The target is N-alpha-acetyltransferase MAK3 isoform X2 from Mesangiospermae (the sequence may cover just one domain).

Target sequence: MVEERKRRYSHQRRSSTLTMAASTTSHSSWGSSTTSSAFHKGKCVGTVVCKMGEHRNTFRGYIAMLVVIKPYRGRGIATELVTRSIQVMMESGCDEVTLEAEVTNKGALALYGRLGFIRSKRLFRYYLNGVDAFRLKLLFPRPDPLLSINSNESHNHSDHPQDVYSELHHNVQ

Starting binder, a 69-residue minibinder: PPPPDDDDDEEEFLPFVLEEEPDREFLQKIAKKLKKLEEQNPDRIIIVHFKSSKDDKIFKDILKELMSQ

Modelled complex:
Amino acid sequence: MVEERKRRYSHQRRSSTLTMAASTTSHSSWGSSTTSSAFHKGKCVGTVVCKMGEHRNTFRGYIAMLVVIKPYRGRGIATELVTRSIQVMMESGCDEVTLEAEVTNKGALALYGRLGFIRSKRLFRYYLNGVDAFRLKLLFPRPDPLLSINSNESHNHSDHPQDVYSELHHNVQ
Amino acid sequence: PPPPDDDDDEEEFLPFVLEEEPDREFLQKIAKKLKKLEEQNPDRIIIVHFKSSKDDKIFKDILKELMSQ
């Protein structure tokens, strides 16, 4: 990154201090398991657990758990939890985010679909109750394929962190 | 759409990534701040992000104890 602005101050500007540890290494292994939780009246009403790690030649994010208790569903809480986690994983250098969801879980599939996840695979009888899973994948923006020859450096925060957010709309009720 | 804000922002979203492993004392300070924010607006939903799931568990225990008083 171009550090032309010699920092006299780093607050009030979109400073990179939020992900300072990630900027020292693009494949940081810090906090391989992260959590966001939503609180209302001092009680936890929702949680998302994420993991990050290297898989072959990619740094991959994984959503291991997402729960919002039933009285709080339909208020955008799950969307907010996942959106925040996606941002952290993208800023930490992940190339993609994956997860599994039951093919019958229409609410989860709709949520992830609105966030830009695509169905990359169907897993036969993945769950103990015999239900199939979809493996869902969100790819972070990459350069034009014609320019991929020179893409040895990741563009993790280059073009589309904003676009990911603007595409991820908080209209979920 | 977001309503006109009291203070021109979304206080219900005070999430920040803790950059270092917080100790219990730091987590207690965050929990007290969360309680204070809830007292100002009880319908607010506050999201906290932790770099470690261990810290999330500790925070939940601290908050439960704090709210029982």
């Amino acid at each position: 990154m171009v550090e032309e602005r010699k920092r006299r101050y780093s607050h009030q500007r979109r400073s990179s201090t939020l992900t300072m540890a990630a900027s020292t290494t693009s494949h940081s292994s810090w906090g391989s398991s992260t959590t966001s939780s939503a609180f209302h009246k001092g009680k936890c009403v929702g949680t998302v657990v994420c993991k990050m790690g290297e898989h072959r030649n990619t740094f991959r994010g994984y959503i291991a758990m997402l729960v919002v208790i039933k009285p709080y569903r339909g208020r955008g809480i799950a969307t907010e939890l996942v959106t925040r986690s996606i941002q952290v994983m993208m800023e930490s250098g992940c190339d993609e985010v994956t997860l599994e969801a039951e093919v019958t879980n229409k609410g989860a599939l709709a949520l992830y679909g609105r966030l830009g996840f695509i169905r990359s695979k169907r897993l036969f009888r993945y769950y103990l109750n015999g239900v199939d899973a979809f493996r869902l994948k969100l790819l972070f923006p990459r350069p034009d394929p014609l320019l991929s020859i020179n893409s040895n450096e990741s563009h993790n925060h280059s073009d589309h962190p904003q676009d990911v957010y603007s595409e991820l709309h908080h209209n979920v009720q | 759409p977001p309503p006109p804000d009291d203070d021109d922002d979304e206080e219900e979203f005070l999430p920040f990534v803790l950059e270092e492993e917080p100790d219990r004392e730091f987590l207690q300070k965050i929990a007290k701040k969360l309680k204070k924010l809830e007292e100002q607006n009880p319908d607010r939903i506050i999201i906290v992000h932790f770099k470690s799931s261990k810290d999330d568990k500790i925070f939940k225990d601290i908050l439960k104890e704090l709210m029982s008083q």

All the structures and outcomes here come from computation, and none has been measured.

Trial 1 is I to L at position 45. This isoleucine sits in the binder's second strand and rests against the target's H40 and I77. Predicted binding goes down relative to the starting design, which remains the working design. The variant has no reliable pose, so its contacts can't be read. Leucine is the same size as isoleucine but branches one carbon further from the backbone. Branching at the beta carbon suits strands, and losing it may be the problem.

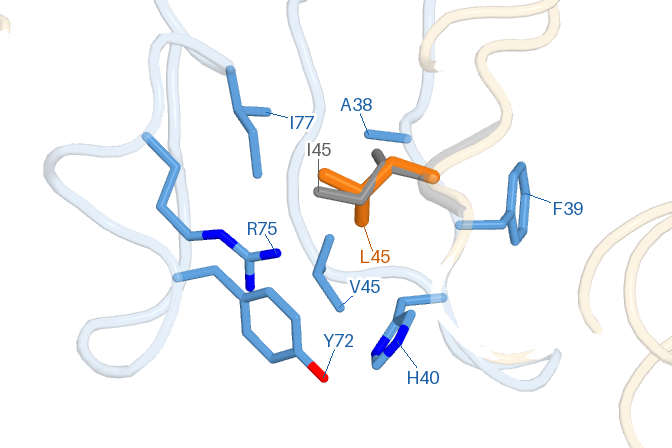
I to L at binder position 45, near target H40 and I77, with the old side chain in gray, the new one in orange and target residues in blue. Throughout, dashed lines are the polar contacts of just the one model drawn; the text follows the consensus of the predictions, so the two can differ.

Trial 2 is D to E at position 56, in the binder's second helix. The aspartate lies against target T35 and hydrogen bonds to target S37. This variant is predicted to bind about as well as the working design, and the mutation is not kept. Glutamate makes both of the same contacts. The pose shifts, with binder F50 reaching target F39 and binder K60 losing its hydrogen bond to target T47. There seems to be room for a longer acidic side chain here, but no benefit from it.

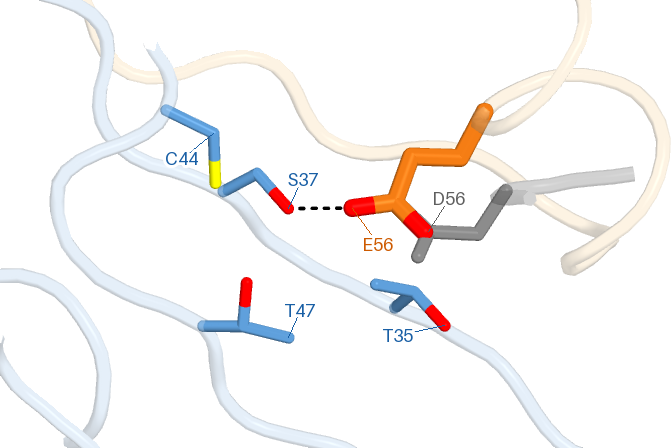
D to E at binder position 56, with target T35, S37, C44 and T47.

Trial 3 is E to T at position 38, in the first helix. The glutamate leans on target K41 and hydrogen bonds to the backbone of target K41 and G42. With threonine, the binder appears to bind more tightly in the model, so this becomes the working design. T38 still touches K41 but gives up the hydrogen bonds, and in the adjusted pose binder F50 gains a backbone hydrogen bond to target T34. Perhaps the shorter side chain lets the binder settle better along the target's strand.

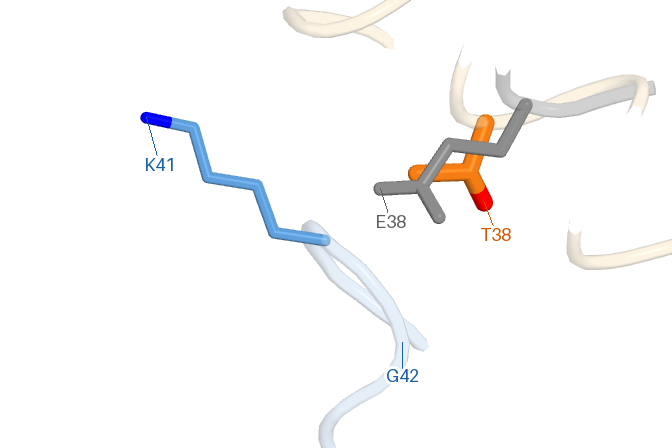
E to T at binder position 38, with target K41 and G42 and the old binder overlaid on the new pose.

Trial 4 is D to P at position 56, where the aspartate still contacts target T35 and hydrogen bonds to target S37. In predicted binding, the variant falls far short of the working design and is dropped. No dependable pose emerges. Proline lacks both the acidic group that aspartate and glutamate share and the backbone NH that a helix normally uses, so it could be disturbing the contact, the helix or both.

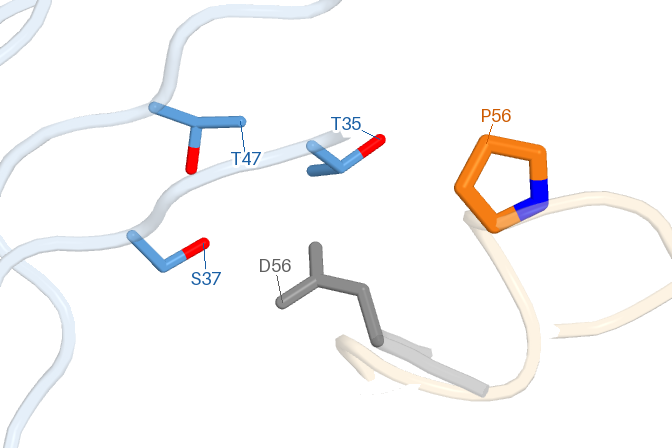
D to P at binder position 56, overlaid on the earlier design's pose, with target T35, S37 and T47.

Trial 5 is F to I at position 50, in the second strand. F50 makes backbone hydrogen bonds to target T34 and T35. The modelled interaction is greatly weakened, and phenylalanine stays. The variant can't be placed on the target with any certainty. Isoleucine has the same backbone groups, so those bonds alone don't explain the loss. The aromatic ring may be needed to hold this end of the strand in position.

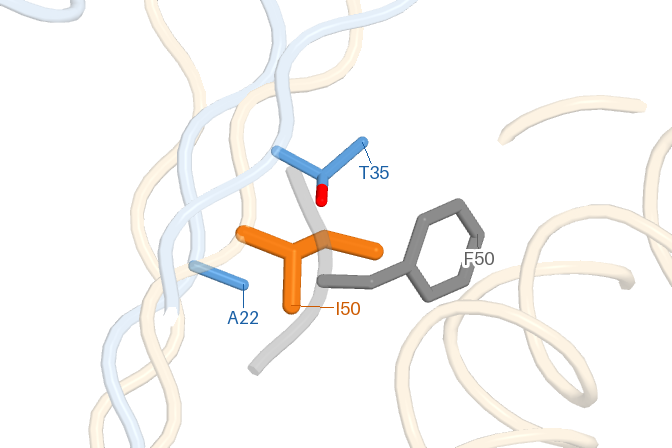
F to I at binder position 50, with target A22 and T35.

Trial 6 is K to P at position 51, in the loop just after that strand. The lysine only grazes target S33 and T34. With proline, predicted affinity rises, and the mutation joins T38 in the working design. P51 makes hardly any contact either. The pose moves, bringing binder F13 onto target I77 and costing F50 its bond to target T34. A plausible reading is that proline restricts the loop to a useful shape where the strand ends.

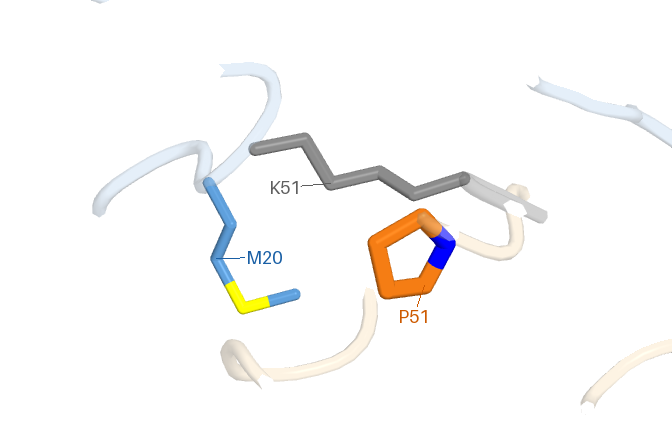
K to P at binder position 51, with target M20 and the old binder overlaid on the new pose.

Trial 7 is L to V at position 63, a second-helix residue that sits against target F39 and G42. Predicted binding drops sharply compared with the working design, so leucine is retained. V63 has no consistent contact with the target. In the shifted pose, binder F13, H49 and F50 pick up target G76, R84 and T35 respectively, while binder P15 leaves target R84 and binder I47 leaves target E80 and L81. Valine is shorter and less comfortable in a helix, and either property could loosen the packing.

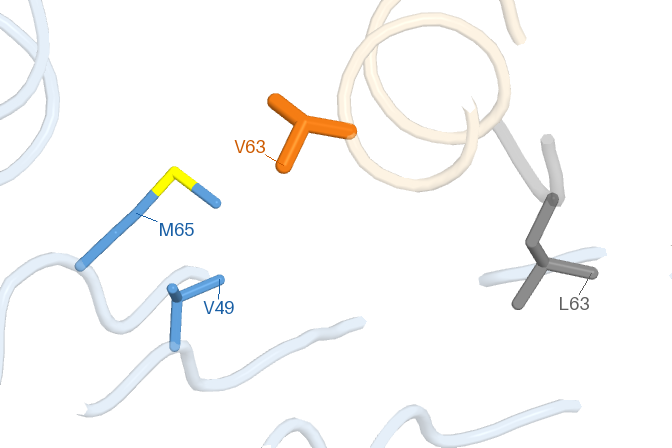
L to V at binder position 63, with target V49 and M65 and the old binder overlaid on the new pose.

Trial 8 is P to I at position 51, where the proline just brushes target S33 and T34. The isoleucine variant is predicted to be a much weaker binder than the working design and is set aside. It has no trustworthy pose. Since isoleucine offers more hydrophobic surface than proline, the result suggests that proline's value lies in its constrained backbone.

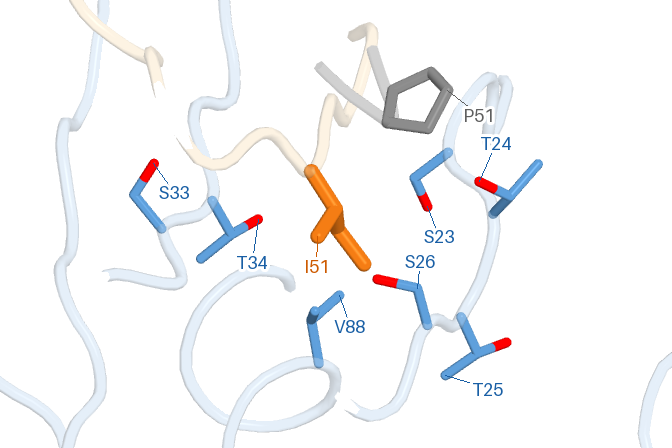
P to I at binder position 51, with nearby target residues including S33, T34 and V88.

Trial 9 is D to E at position 43, in the loop leading into the second strand. The aspartate makes only glancing contact with target H40. With glutamate, the binder appears to bind far less tightly in the model, and the working design is unchanged. E43 skims target H40 and K41, the pose shifts, and binder P15 comes off target R84. These small changes don't account for so large a drop. Aspartate often stabilizes turns by bonding to nearby backbone, which glutamate does less well, but that is a guess here.

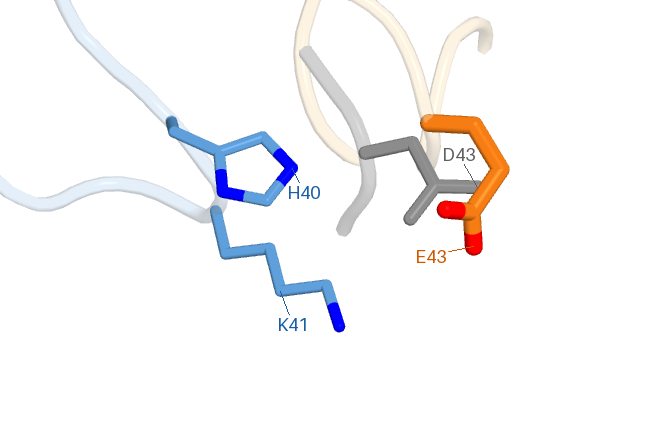
D to E at binder position 43, with target H40 and K41.

Trial 10 is P to Y at position 51, again replacing the proline that lightly touches target S33 and T34. The variant is predicted to underperform the working design by a wide margin, so proline stays. Once more there is no reliable pose. Lysine, isoleucine and tyrosine are chemically very different and all fare worse than proline, which supports the idea that this position is about loop geometry.

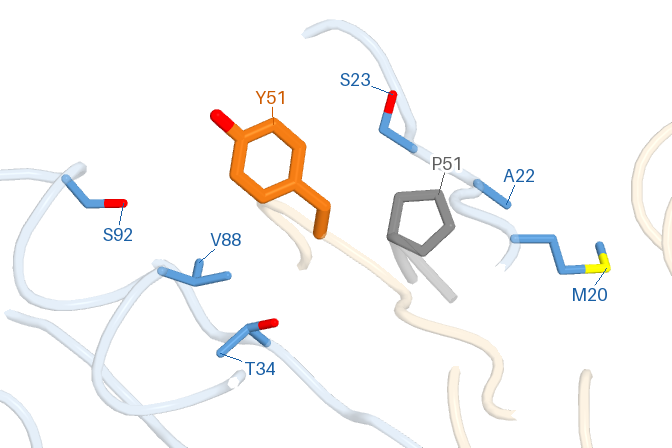
P to Y at binder position 51, with nearby target residues including T34, V88 and S92.

Trial 11 is R to S at position 44, a loop residue in marginal contact with target F39 and H40. The computed interaction is much weaker, and the mutation is discarded. In the altered pose S44 lies against target L18, and binder F13 loses target I77. The arginine's slight contacts offer little explanation. It may help organize the binder's own loop, just before the strand that pairs with the target.

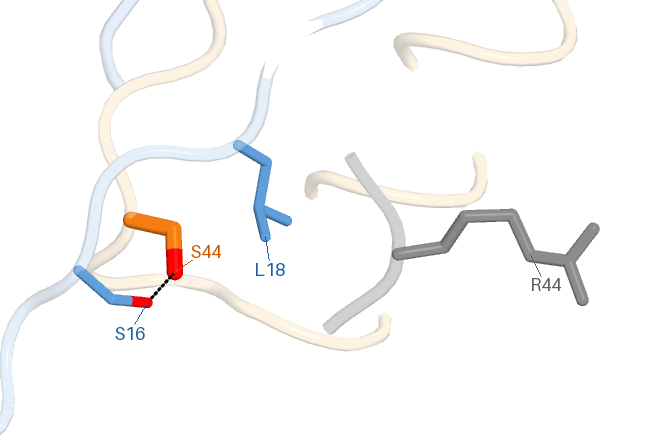
R to S at binder position 44, with target S16 and L18 and the old binder overlaid on the new pose.

Trial 12 is I to V at position 45, the strand residue resting on target H40 and I77. With valine, predicted affinity stays about where it was, and the working design keeps isoleucine. V45 holds both contacts despite a shift in pose. Valine is smaller than isoleucine but shares its beta branch, while leucine matches its size and fared worse. Branching therefore seems to matter more than volume here.

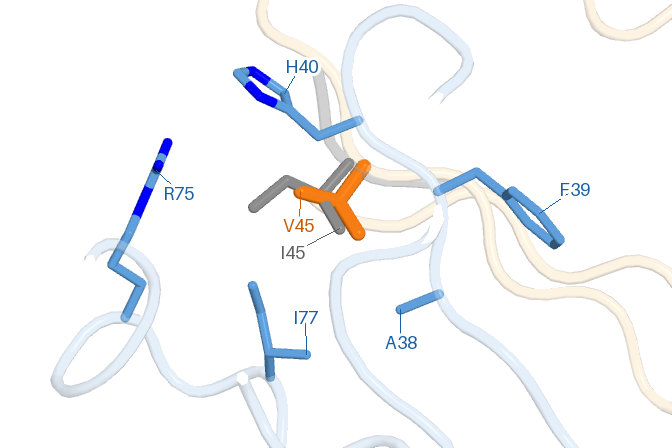
I to V at binder position 45, with nearby target residues including H40 and I77.

Trial 13 is P to Y at position 15, in the first strand, where the proline lies against target R84. Predicted binding is far below that of the working design, and the mutation is not carried forward. Y15 hydrogen bonds to target E80 and the binder repositions. Its T38 gains contact with target F39 and H40 and a bond to the backbone of target G42. At the other end, binder S53 loses its bond to target T35, and binder D56 lets go of target T35 and S37. The bulky ring may tip the binder, improving one end of the interface at greater cost to the other.

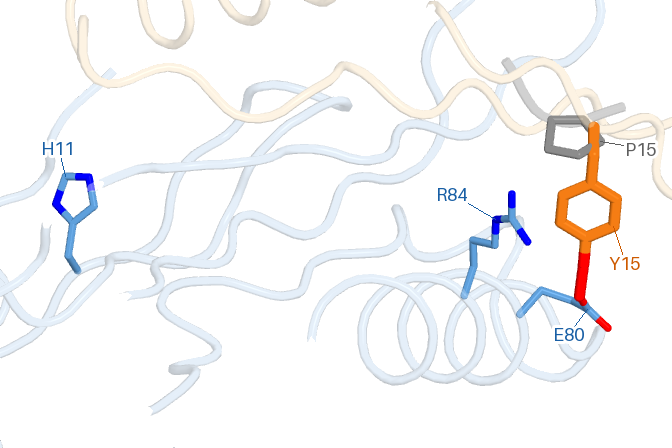
P to Y at binder position 15, with target H11, E80 and R84.

Trial 14 is S to I at position 53, in the loop before the second helix. The serine hydrogen bonds to target S33 and T35. The isoleucine variant is predicted to be a stronger binder, and it becomes the working design, with T38 and P51 still in place. I53 pairs backbone to backbone with target S33. The pose changes too: binder F13 gains target G76, binder H49 trades target V88 for packing against S36 and R84, and binder P15 and I47 lose target R84 and L81 respectively. Isoleucine favors an extended backbone, so it may lengthen the pairing with the target's strand enough to outweigh the lost hydroxyl.

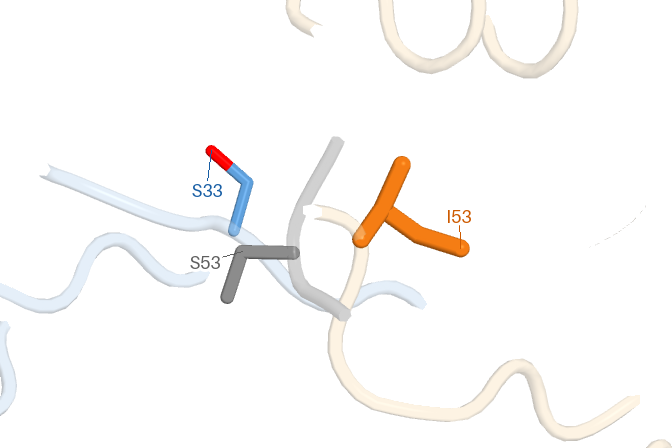
S to I at binder position 53, with target S33 and the old binder overlaid on the new pose.

Trial 15 is F to I at position 59, in the second helix. This ring began against target F39, but in the working design it covers target S33, T34, T35 and V49. With isoleucine, the binder appears to bind much less tightly in the model, so phenylalanine stays. I59 only grazes S33 and T35. Binder I47 regains target L81, but binder H49 loses its packing on target S36 and binder P51 loses a backbone hydrogen bond to target T34. Isoleucine probably lacks the reach and flat surface to cover this patch.

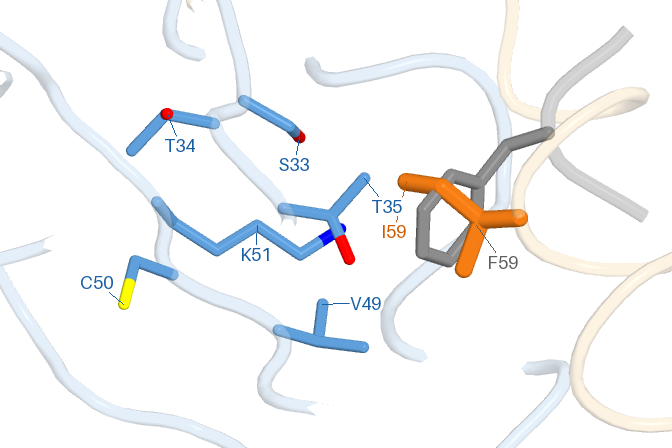
F to I at binder position 59, with target S33, T34, T35, V49, C50 and K51.

The best design overall carries E to T at position 38, K to P at position 51 and S to I at position 53. It is predicted to bind far better than the starting design, and its interface is modelled with confidence.

Final binder: PPPPDDDDDEEEFLPFVLEEEPDREFLQKIAKKLKKLTEQNPDRIIIVHFPSIKDDKIFKDILKELMSQ

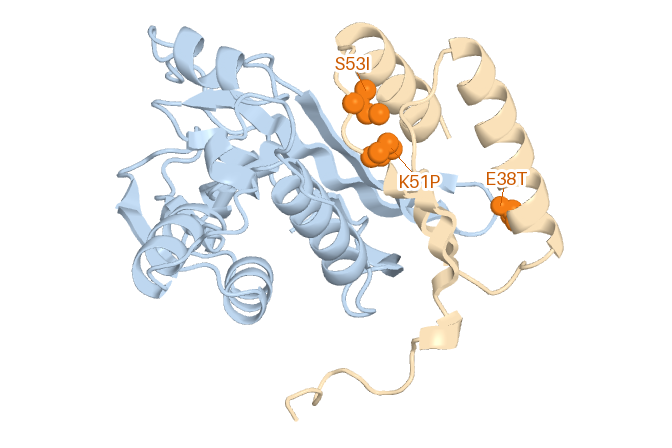
The final complex, with the target in pale blue, the binder in pale orange and the side chains that differ from the start as orange spheres.

The predictions favor a binder that pairs its backbone with the target's strand from S33 to F39. Binder I46, V48, F50 and I53 do this, bonding to target F39, S37, T35 and S33 respectively. Side chains then pack around that pairing. Binder L34, V48 and L66 meet target F39, while F59 and L63 cover the area around target T35. Binder F13, V17, I45, I47 and H49 contact the target's helix at I77, E80 and R84, and binder E12 forms a salt bridge with target R75. Many of these positions were never varied, so their roles rest on the modelled structure alone.

Among the binder positions tested, the predictions prefer a beta-branched residue at 45, phenylalanine over isoleucine at 50 and 59, and leucine over valine at 63. They also favor threonine over glutamate at 38, proline at 51 and isoleucine over serine at 53, while either acidic residue serves at 56. They argue against proline at 56, tyrosine at 15, and treating loop residues such as D43, R44 and P51 as free to change just because their side chains hardly touch the target. Each favorable mutation also gave up a hydrogen bond somewhere at the interface, which suggests that overall fit along the target's strand matters more than any one polar contact.